Q: The target is the sulfur carrier protein ThiS from Fusobacterium: MKIILNGVEEEIEKEIILKEFIEKTSIEKNITLSGAVVLINDNLIKKDNWQDVTIKENDVVEVLVFVSGG

The starting antibody Fv, with heavy (HC) and light (LC) chains each numbered sequentially, is: VH: QVQLVQSGAEVKKPGSSVKVSCKASGGTSRVAVYSWVRQAPGQGLEYLGEVASFDGEQNYNKKFKGRVTITADKSTSTAYMELSSLRSEDTAVYYCAREPFVSIFSPTPEQYWGQGTMVTVSS VL: DVVMTQSPLSLPVTLGQPASISCRSSQSLLDDDGDTYLNWFQQRPGQSPRRLIYKVSNRASGVPDRFSGSGSGTDFTLKISRVEAEDVGVYYCMQGSKGTSTFGQGTKLEIK

A model of the two together, with the target as the first chain:
């Protein structure tokens, strides 16, 4: 199934819990994503709710880690 | 490639207000944190504050408590900085910047800056 | 607020030689998540600032590898291994770890 991840078309095997997706992606890409800002279809998903949201086919997903602080 | 374009130079009287715009164009993400920095003539950089476009969360320099308002309009990709009760020491170049991030496909972040807006406060 | 103190404030360097700029913070920049948001910026004459380093030691996009950052806690250093003519400008450290972000006073680098 296809999604748009940070503006790029990506293939995932199946629907996946957002928390699991972040954890798998963090390992696969060797990037720390625990502090990421995550939006699905323009809706901010706070970290406490990552377990409650499922990524589905054609979702537009933004995963960004801001690096300057503040 | 992202480009930040600021509104033009302003000449203001003490006690008035100024509002500077910063329009972002290009890029693939509407998620942004906009920050504002100023530089008085011959002086160093001074942080004013920031706003996150995705939830409107703001962080301000206490020095400007009550005088600065920083906002973002997600629909137009434009950030604004308003400074009220202007004083002569507020004469400076005001810069906007889009805060850098690491993305899953781009591990090397880039920060984008506006061209600067000269604000002159004189009687 | 966290005070950032740079040393030296003026840095004349012979072309091709190394340069080193110190930045000290009034309190530790290690945050509760184990991150340290210490940044370095370059401002060439007449230009907008440019980020060089984020999170102590990471180079931003397009920054040559002759620039490196190091340090921890309250003491940080920016190094230029071999100064080039294009490196003339003012260098600022900035912390984003504690409260409102704050800049150092700047270090003016000149070719002598």
């Amino acid at each position: 199934m296809k999604i748009i991840l940070n503006g790029v078309e990506e293939e995932i095997e199946k629907e996946i819990i957002l928390k699991e997706f972040i954890e798998k992606t963090s390992i696969e890409k060797n990037i720390t994503l625990s502090g990421a800002v995550v939006l699905i279809n323009d809706n901010l998903i706070k970290k406490d709710n990552w377990q409650d949201v499922t990524i589905k086919e054609n979702d537009v997903v933004e995963v960004l880690v801001f690096v300057s602080g503040g | 490639q992202v480009q930040l374009v600021q509104s033009g130079a302003e000449v203001k009287k003490p006690g008035s207000s100024v509002k500077v715009s910063c329009k972002a164009s290009g890029g693939t993400s509407r998620v942004a944190v906009y920050s504002w920095v100023r530089q008085a003539p011959g002086q160093g950089l001074e942080y004013l504050g920031e706003v996150a476009s995705f939830d409107g969360e703001q962080n301000y320099n206490k020095k400007f408590k009550g005088r600065v308002t920083i906002t973002a309009d997600k629909s137009t990709s434009t950030a604004y900085m308003e400074l009220s009760s202007l004083r002569s020491e507020d004469t400076a170049v005001y810069y906007c910047a889009r805060e850098p991030f690491v993305s899953i496909f781009s591990p090397t972040p880039e920060q984008y800056w506006g061209q600067g807006t000269m604000v002159t406060v004189s009687s | 607020d966290v005070v950032m103190t740079q040393s030296p404030l003026s840095l004349p360097v012979t072309l091709g030689q190394p340069a080193s700029i110190s930045c000290r913070s009034s309190q530790s920049l290690l945050d509760d998540d184990g991150d340290t948001y210490l940044n370095w910026f370059q401002q060439r004459p007449g230009q907008s600032p440019r980020r060089l380093i984020y999170k102590v030691s990471n180079r931003a996009s397009g920054v040559p590898d002759r620039f490196s950052g190091s340090g921890s806690g309250t003491d940080f250093t920016l190094k230029i291994s071999r100064v080039e003519a294009e490196d003339v400008g003012v260098y600022y450290c900035m912390q984003g770890s504690k409260g409102t972000s704050t800049f150092g006073q700047g270090t003016k680098l000149e070719i002598k």

A: All structures and effects discussed here come from a structural model, so they are plausible predictions that no measurement has confirmed.

Q: What does HC Ile104→Ala, in CDR-H3, do?

A: It is predicted to boost binding, and it carries forward. Isoleucine rests against target Val63. Alanine keeps that contact, reaches target Val65 and forms a backbone-to-backbone hydrogen bond with Val63, which neighbouring HC Phe105 now touches too. The smaller side chain probably lets the loop come close enough to pair with the target strand.

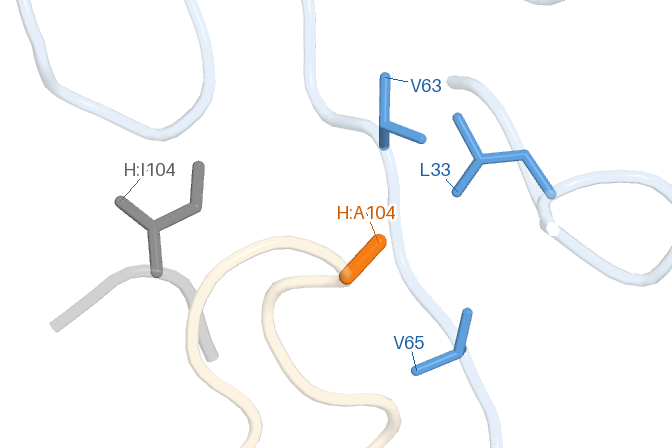
HC Ile104→Ala, with the old binder overlaid on the new pose, showing the old side chain in gray, the new in orange and target Leu33, Val63 and Val65 in blue. These views use one predicted model apiece and draw its polar contacts as dashes; the text follows the consensus of the predictions, so the two can differ.

Q: What about HC Pro100→Ala/Ser103→Asn, in the same loop?

A: The model predicts a boost in binding, making this the best design so far. Asn103 keeps serine's hydrogen bond to target Asn6, and its larger amide side chain also lies against that residue. Ala100 grazes target Phe66, where proline had no steady contact. A closer fit or a freer backbone could be responsible, and this trial cannot separate them.

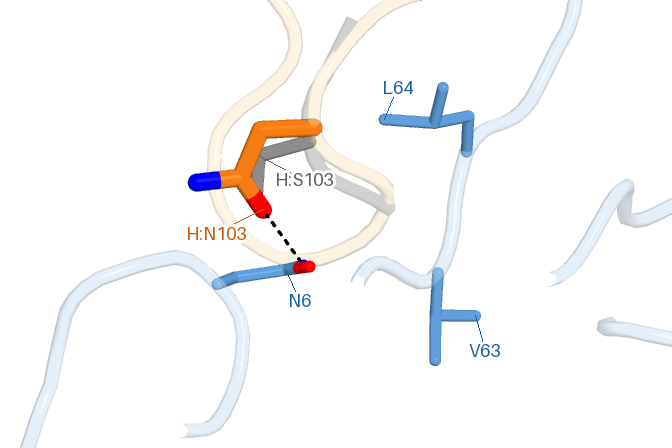
HC Ser103→Asn with target Asn6, Val63 and Leu64.

Q: How does LC Asp33→Ser, in CDR-L1, fare?

A: Predicted binding is about the same, so aspartate stays. Serine preserves the hydrogen bond to target Ser34 but gives up contact with target Thr32, which suggests that this contact contributes little.

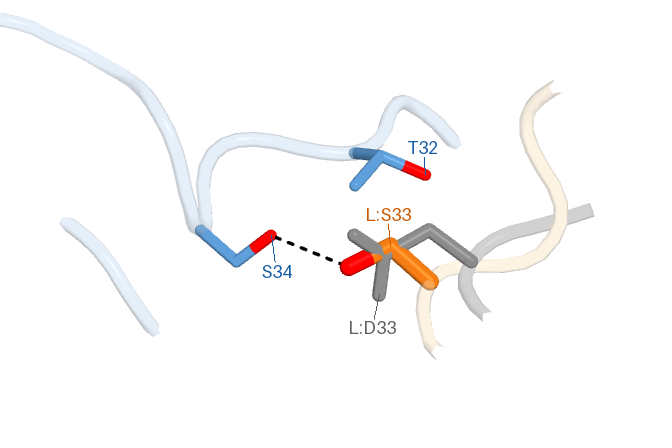
LC Asp33→Ser beside target Thr32 and Ser34.

Q: And LC Asp33→Glu?

A: This too leaves predicted binding essentially unchanged and is not kept. Glutamate retains both of aspartate's contacts and adds a backbone hydrogen bond to target Thr32, while HC Arg30 gains one to the backbone of target Asp42. Extra hydrogen bonds may bring little when they replace bonds to water.

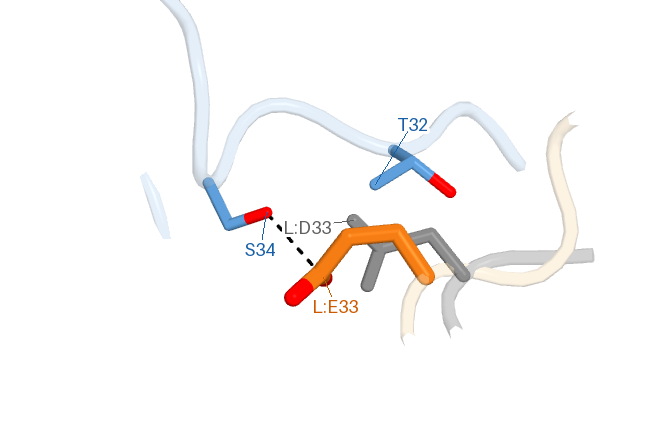
LC Asp33→Glu beside target Thr32 and Ser34.

Q: What happens with HC Phe54→Val, in CDR-H2?

A: Binding is predicted to hold steady, and phenylalanine remains. Its ring spans target Val37 and Leu44, whereas valine reaches only Leu44. Elsewhere, HC Ala104 picks up target Leu64. A smaller hydrophobic side chain seems sufficient on this patch.

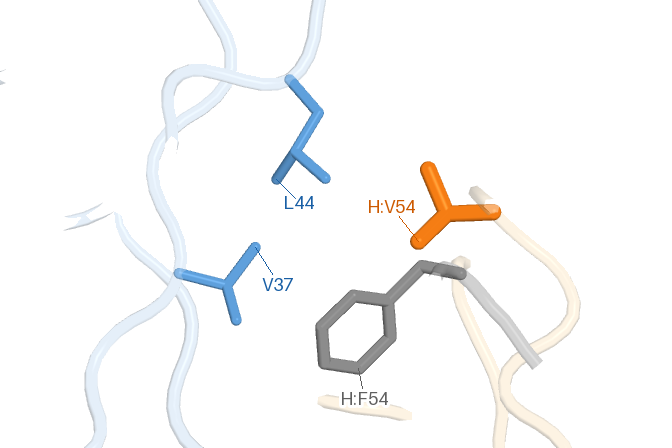
HC Phe54→Val with target Val37 and Leu44.

Q: What of HC Val33→Gly, in CDR-H1, with LC Asp35→Glu, in CDR-L1?

A: The pair is predicted to diminish binding and is dropped. Valine sits against target Phe66, and glycine, having no side chain, loses that hydrophobic contact. At LC position 35, either acid only brushes target Thr32. The lost valine is the likelier cause, though it is not tested alone.

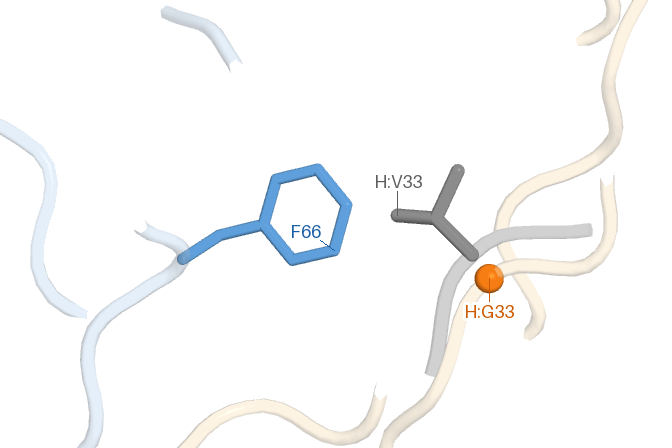
HC Val33→Gly with target Phe66.

Q: Suppose both acids are lengthened, as LC Asp33→Glu/Asp35→Glu?

A: The model sees no real difference in binding, so the best design so far stands. Glu33 keeps the hydrogen bond to target Ser34 and leans on that residue instead of target Thr32. Glu35 now meets Thr32 and hydrogen bonds to it. HC Arg30 and Val31 also gain contacts, with target Asp42 and Val37 respectively, but the rearrangement yields no evident benefit.

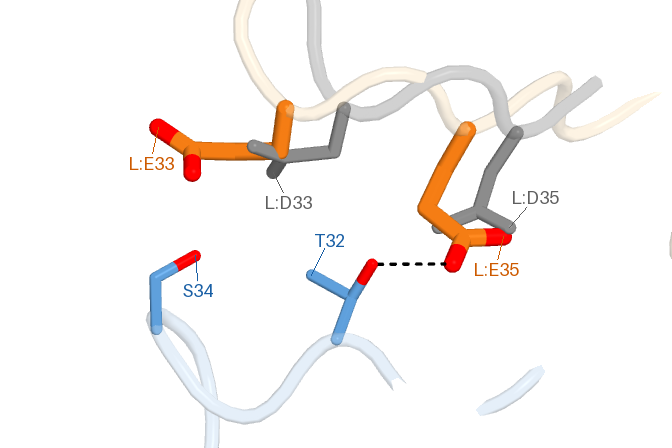
LC Asp33→Glu/Asp35→Glu with target Thr32 and Ser34.

Q: What does LC Tyr37→Phe, also in CDR-L1, do?

A: It is neutral for predicted binding, and tyrosine is retained. Both rings lie along the target's tail, from Val67 through Ser68 and Gly69 to Gly70. The hydroxyl therefore appears dispensable.

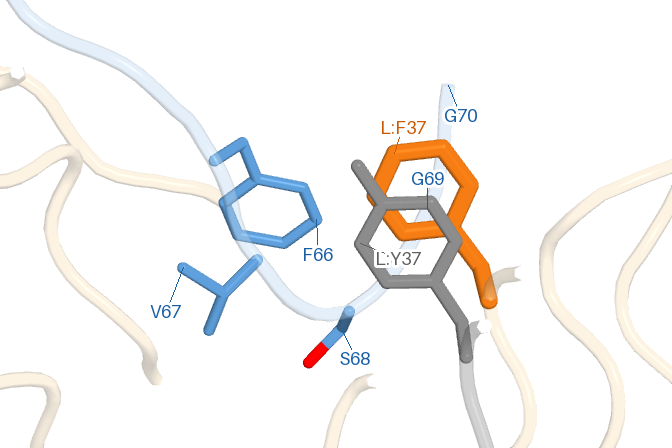
LC Tyr37→Phe along target Phe66 to Gly70.

Q: How about HC Phe105→Pro/Pro107→Gly with LC Tyr54→Arg/Lys55→Asp?

A: These changes are predicted to diminish binding greatly, and none is kept. In CDR-H3, Phe105 had nestled among target Leu5, Asn6, Ile31 and Val63 and the helix residues Thr25 and Lys29. Proline holds none of them, and Gly107 loses a faint contact with target Val67.

On the LC, framework residue 54 moves from target Val67 to Ile31, and Asp55 in CDR-L2 trades lysine's light touch on Val67 for hydrogen bonds to target Thr32. The whole antibody sits differently. Losing the aromatic anchor while reshaping its loop is a plausible cause, but no single change can be blamed.

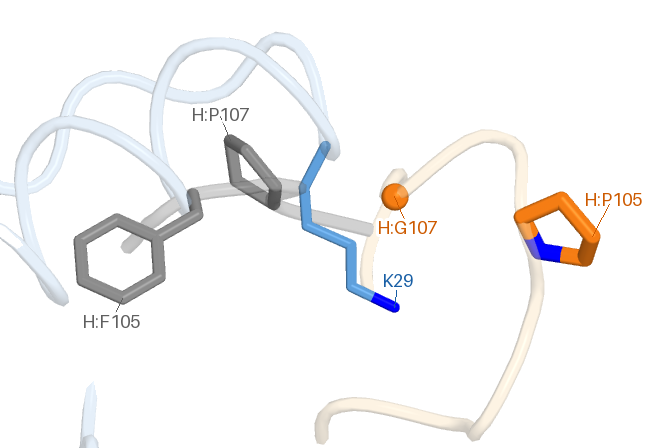
HC Phe105→Pro/Pro107→Gly near target Lys29, with the old binder overlaid on the new pose.

Q: And HC Phe101→Tyr/Pro107→Gln/Gln111→Met with LC Asp35→Glu?

A: Together they are predicted to boost binding, and all enter the best design so far. In CDR-H3, Tyr101 covers the same target residues as phenylalanine: Val37, Leu64, Val65 and Phe66. Gln107 settles against target Val65, where proline only skimmed Val67, and Met111 just reaches target Ser68, where glutamine had no steady contact. LC Glu35, longer than aspartate, lies against target Thr32 and hydrogen bonds to it.

Meanwhile, HC Phe105 loses target Ile31 and Val63. Several small gains may outweigh that loss, but the credit belongs to the group.

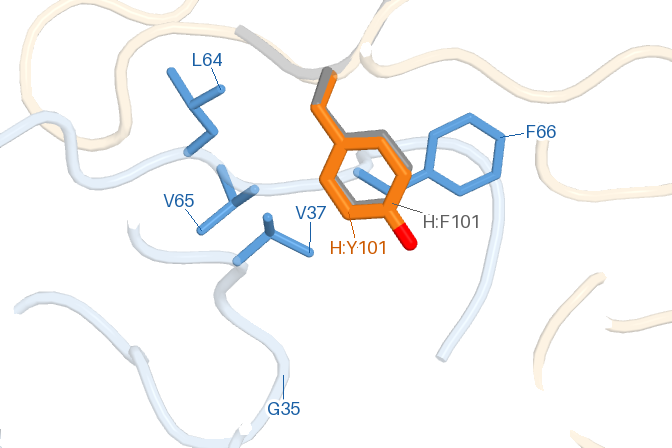
HC Phe101→Tyr among target Gly35, Val37, Leu64, Val65 and Phe66.

Q: What follows from HC Pro109→Gly, in CDR-H3, with LC Glu35→Asp?

A: Predicted binding hardly moves, and neither change is adopted. Glycine retains only a trace of proline's contact with target Val67, although HC Gln107 now touches that residue and may compensate. Aspartate loses the hydrogen bond and most of the contact with target Thr32, so that bond does not look essential.

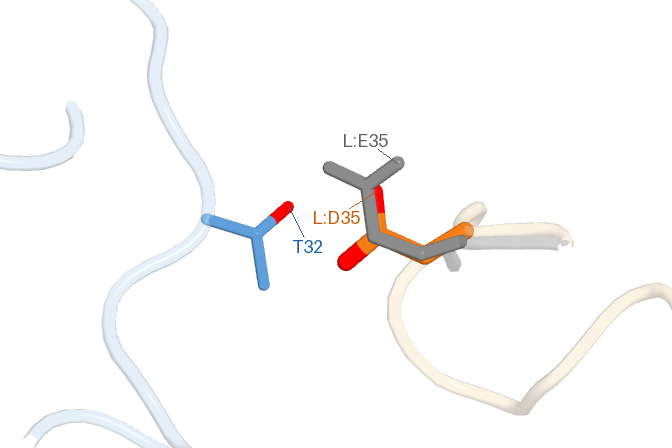
LC Glu35→Asp beside target Thr32.

Q: What about LC Tyr37→Asn?

A: Diminished binding is the prediction, so tyrosine stays. Asparagine still meets target Ser68 and Gly69 but misses Val67 and Gly70, and LC Asn39 loses its hydrogen bond to the Ser68 backbone. Since phenylalanine is tolerated here, a broad ring is probably what holds the tail in place.

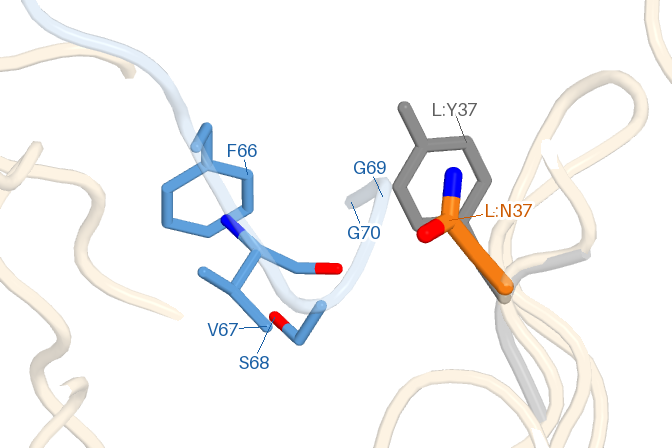
LC Tyr37→Asn along target Phe66 to Gly70.

Q: How does the trial of HC Tyr101→Asn with LC Tyr54→Ala turn out?

A: It is predicted to diminish binding sharply and is discarded. Asn101 keeps target Leu64 and Val65 but loses Val37 and Phe66, while Ala54 scarcely reaches target Val67, where tyrosine had rested. LC Glu35 also lets go of target Thr32. New contacts from HC Val31 to target Leu39 and from HC Phe105 to target Ile31 do not make up for this. Removing both rings likely leaves the hydrophobic surface poorly covered.

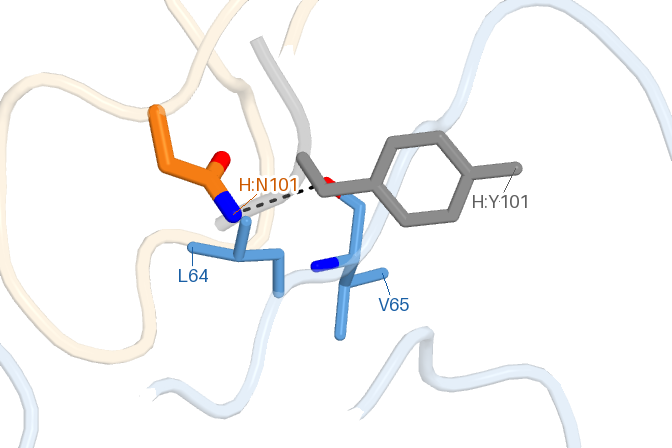
HC Tyr101→Asn with target Leu64 and Val65, with the old binder overlaid on the new pose.

Q: What does the reversal HC Gln107→Pro do?

A: It leaves predicted binding about level, and glutamine remains. Proline loses the contact with target Val65, but HC Phe105 regains target Ile31 and Val63. This looks like an even trade, and suggests that Gln107 alone does not explain the earlier gain.

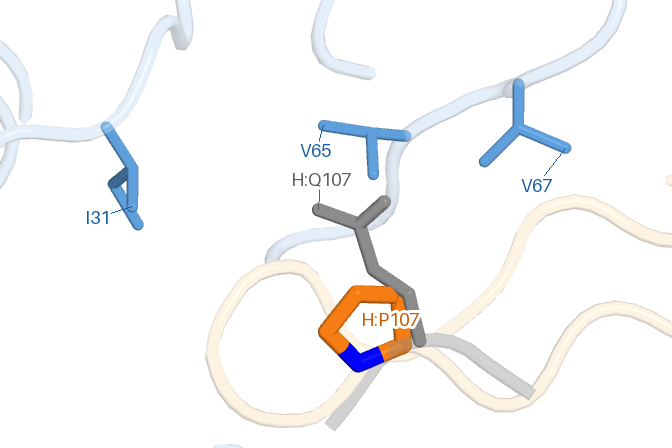
HC Gln107→Pro with target Ile31, Val65 and Val67.

Q: And HC Glu99→Thr with LC Asp31→Ser/Asp33→Tyr/Tyr37→Ile?

A: The model expects greatly diminished binding, so the set is left behind. In CDR-H3, Thr99 still touches target Phe66 but lacks glutamate's hydrogen bond to Ser68. In CDR-L1, Ile37 retains only target Ser68, Ser31 loses a glancing contact with target Gly70, and Tyr33 lies against target Ser34 and Lys47 instead of Thr32. Other contacts shift on both chains. A looser hold on the tail would fit the result with asparagine at LC position 37, though any of these changes may contribute.

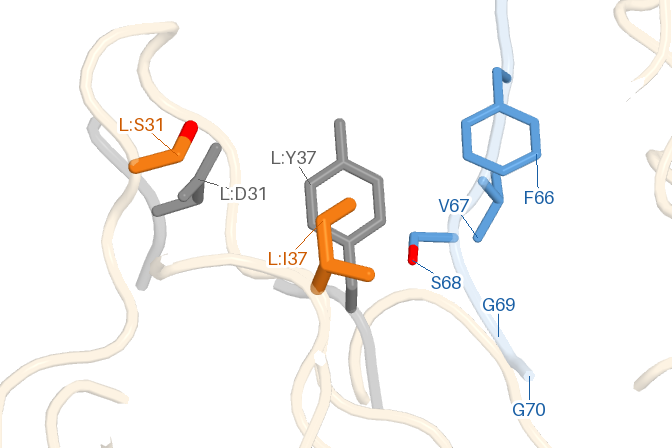
LC Asp31→Ser/Tyr37→Ile along target Phe66 to Gly70.

Q: What happens with HC Val33→Leu/Val102→Trp/Phe105→Ile and LC Tyr54→Ser?

A: This combination is predicted to diminish binding by a wide margin and is not kept. HC Leu33 still meets target Phe66, and LC Ser54 still meets target Val67. HC Trp102 preserves the backbone bond to target Val65 and adds contact with Ile31 and Val67.

However, HC Ile105 keeps only target Leu5, losing Asn6, Thr25 and Lys29. HC Ala104 loses its backbone bond to target Val63 and its contact with Val65, and HC Tyr101 leaves target Val37. Redistributing bulk along CDR-H3 may pry it partly off the strand, despite new hydrogen bonds from HC Glu99 to the tail.

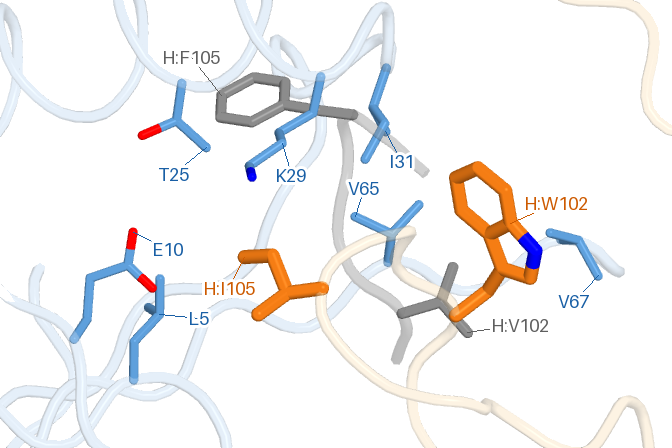
HC Val102→Trp/Phe105→Ile near target Leu5, Thr25, Lys29, Ile31, Val65 and Val67, with the old binder overlaid on the new pose.

Q: What of HC Phe54→Met/Tyr101→Phe/Phe105→Gln with LC Gly96→Asn?

A: Predicted binding is strongly diminished, and the best design so far is unchanged. HC Gln105 touches target Lys29 and Ile31 but abandons Leu5, Asn6 and Thr25, and HC Ala104 loses its hold on target Val63 and Val65, backbone bond included. HC Met54 only grazes target Val37 and Leu44, while HC Phe101 matches tyrosine's contacts. In CDR-L3, LC Asn96 keeps the backbone bond to target Gly70 and adds contacts with Ser68 and Gly69. Earlier designs tolerate Val54 and Phe101 on the HC, so losing the ring at 105 is a leading suspect, though unproven.

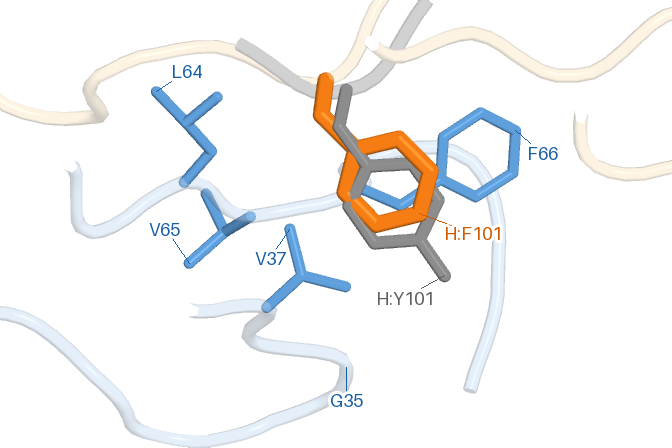
HC Tyr101→Phe among target Gly35, Val37, Leu64, Val65 and Phe66.

Q: Which design is best overall?

A: The one carrying HC Pro100→Ala/Phe101→Tyr/Ser103→Asn/Ile104→Ala/Pro107→Gln/Gln111→Met and LC Asp35→Glu. These changes are predicted to boost binding greatly over the start, and the interface is modelled with confidence.

Its sequence is: VH: QVQLVQSGAEVKKPGSSVKVSCKASGGTSRVAVYSWVRQAPGQGLEYLGEVASFDGEQNYNKKFKGRVTITADKSTSTAYMELSSLRSEDTAVYYCAREAYVNAFSQTPEMYWGQGTMVTVSS VL: DVVMTQSPLSLPVTLGQPASISCRSSQSLLDDDGETYLNWFQQRPGQSPRRLIYKVSNRASGVPDRFSGSGSGTDFTLKISRVEAEDVGVYYCMQGSKGTSTFGQGTKLEIK

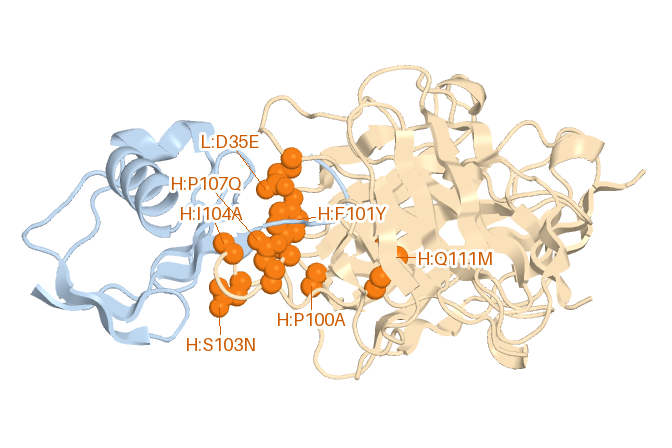
The whole final complex, with the target in pale blue, the binder in pale orange and the side chains that differ from the start as orange spheres.

Q: So what does this target want from a binder?

A: The predictions favor a CDR-H3 that pairs backbone to backbone with target Val63 and Val65, through HC Ala104 and Val102. The small side chain at 104 is the only gain traced to a single change. Around it, they favor aromatic rings at HC 101, over target Val37 and Leu64 to Phe66, and at HC 105, between target Leu5 and the helix. A hydrophobic residue at HC 33 against target Phe66 and a hydrogen-bonding one at HC 103 beside target Asn6 also seem to suit, though all this evidence comes from combined changes.

The target's tail is best served by tyrosine or phenylalanine at LC 37, with likely support from LC Tyr54 on target Val67 and HC Glu99 bonding to target Ser68. HC 54 and 107 and LC 33 and 35 allow some variety, and extra polar contacts near target Thr32 bring little by themselves. The predictions argue against removing the rings at HC 101, HC 105 or LC 37, and against changes that pull CDR-H3 away from the target strand.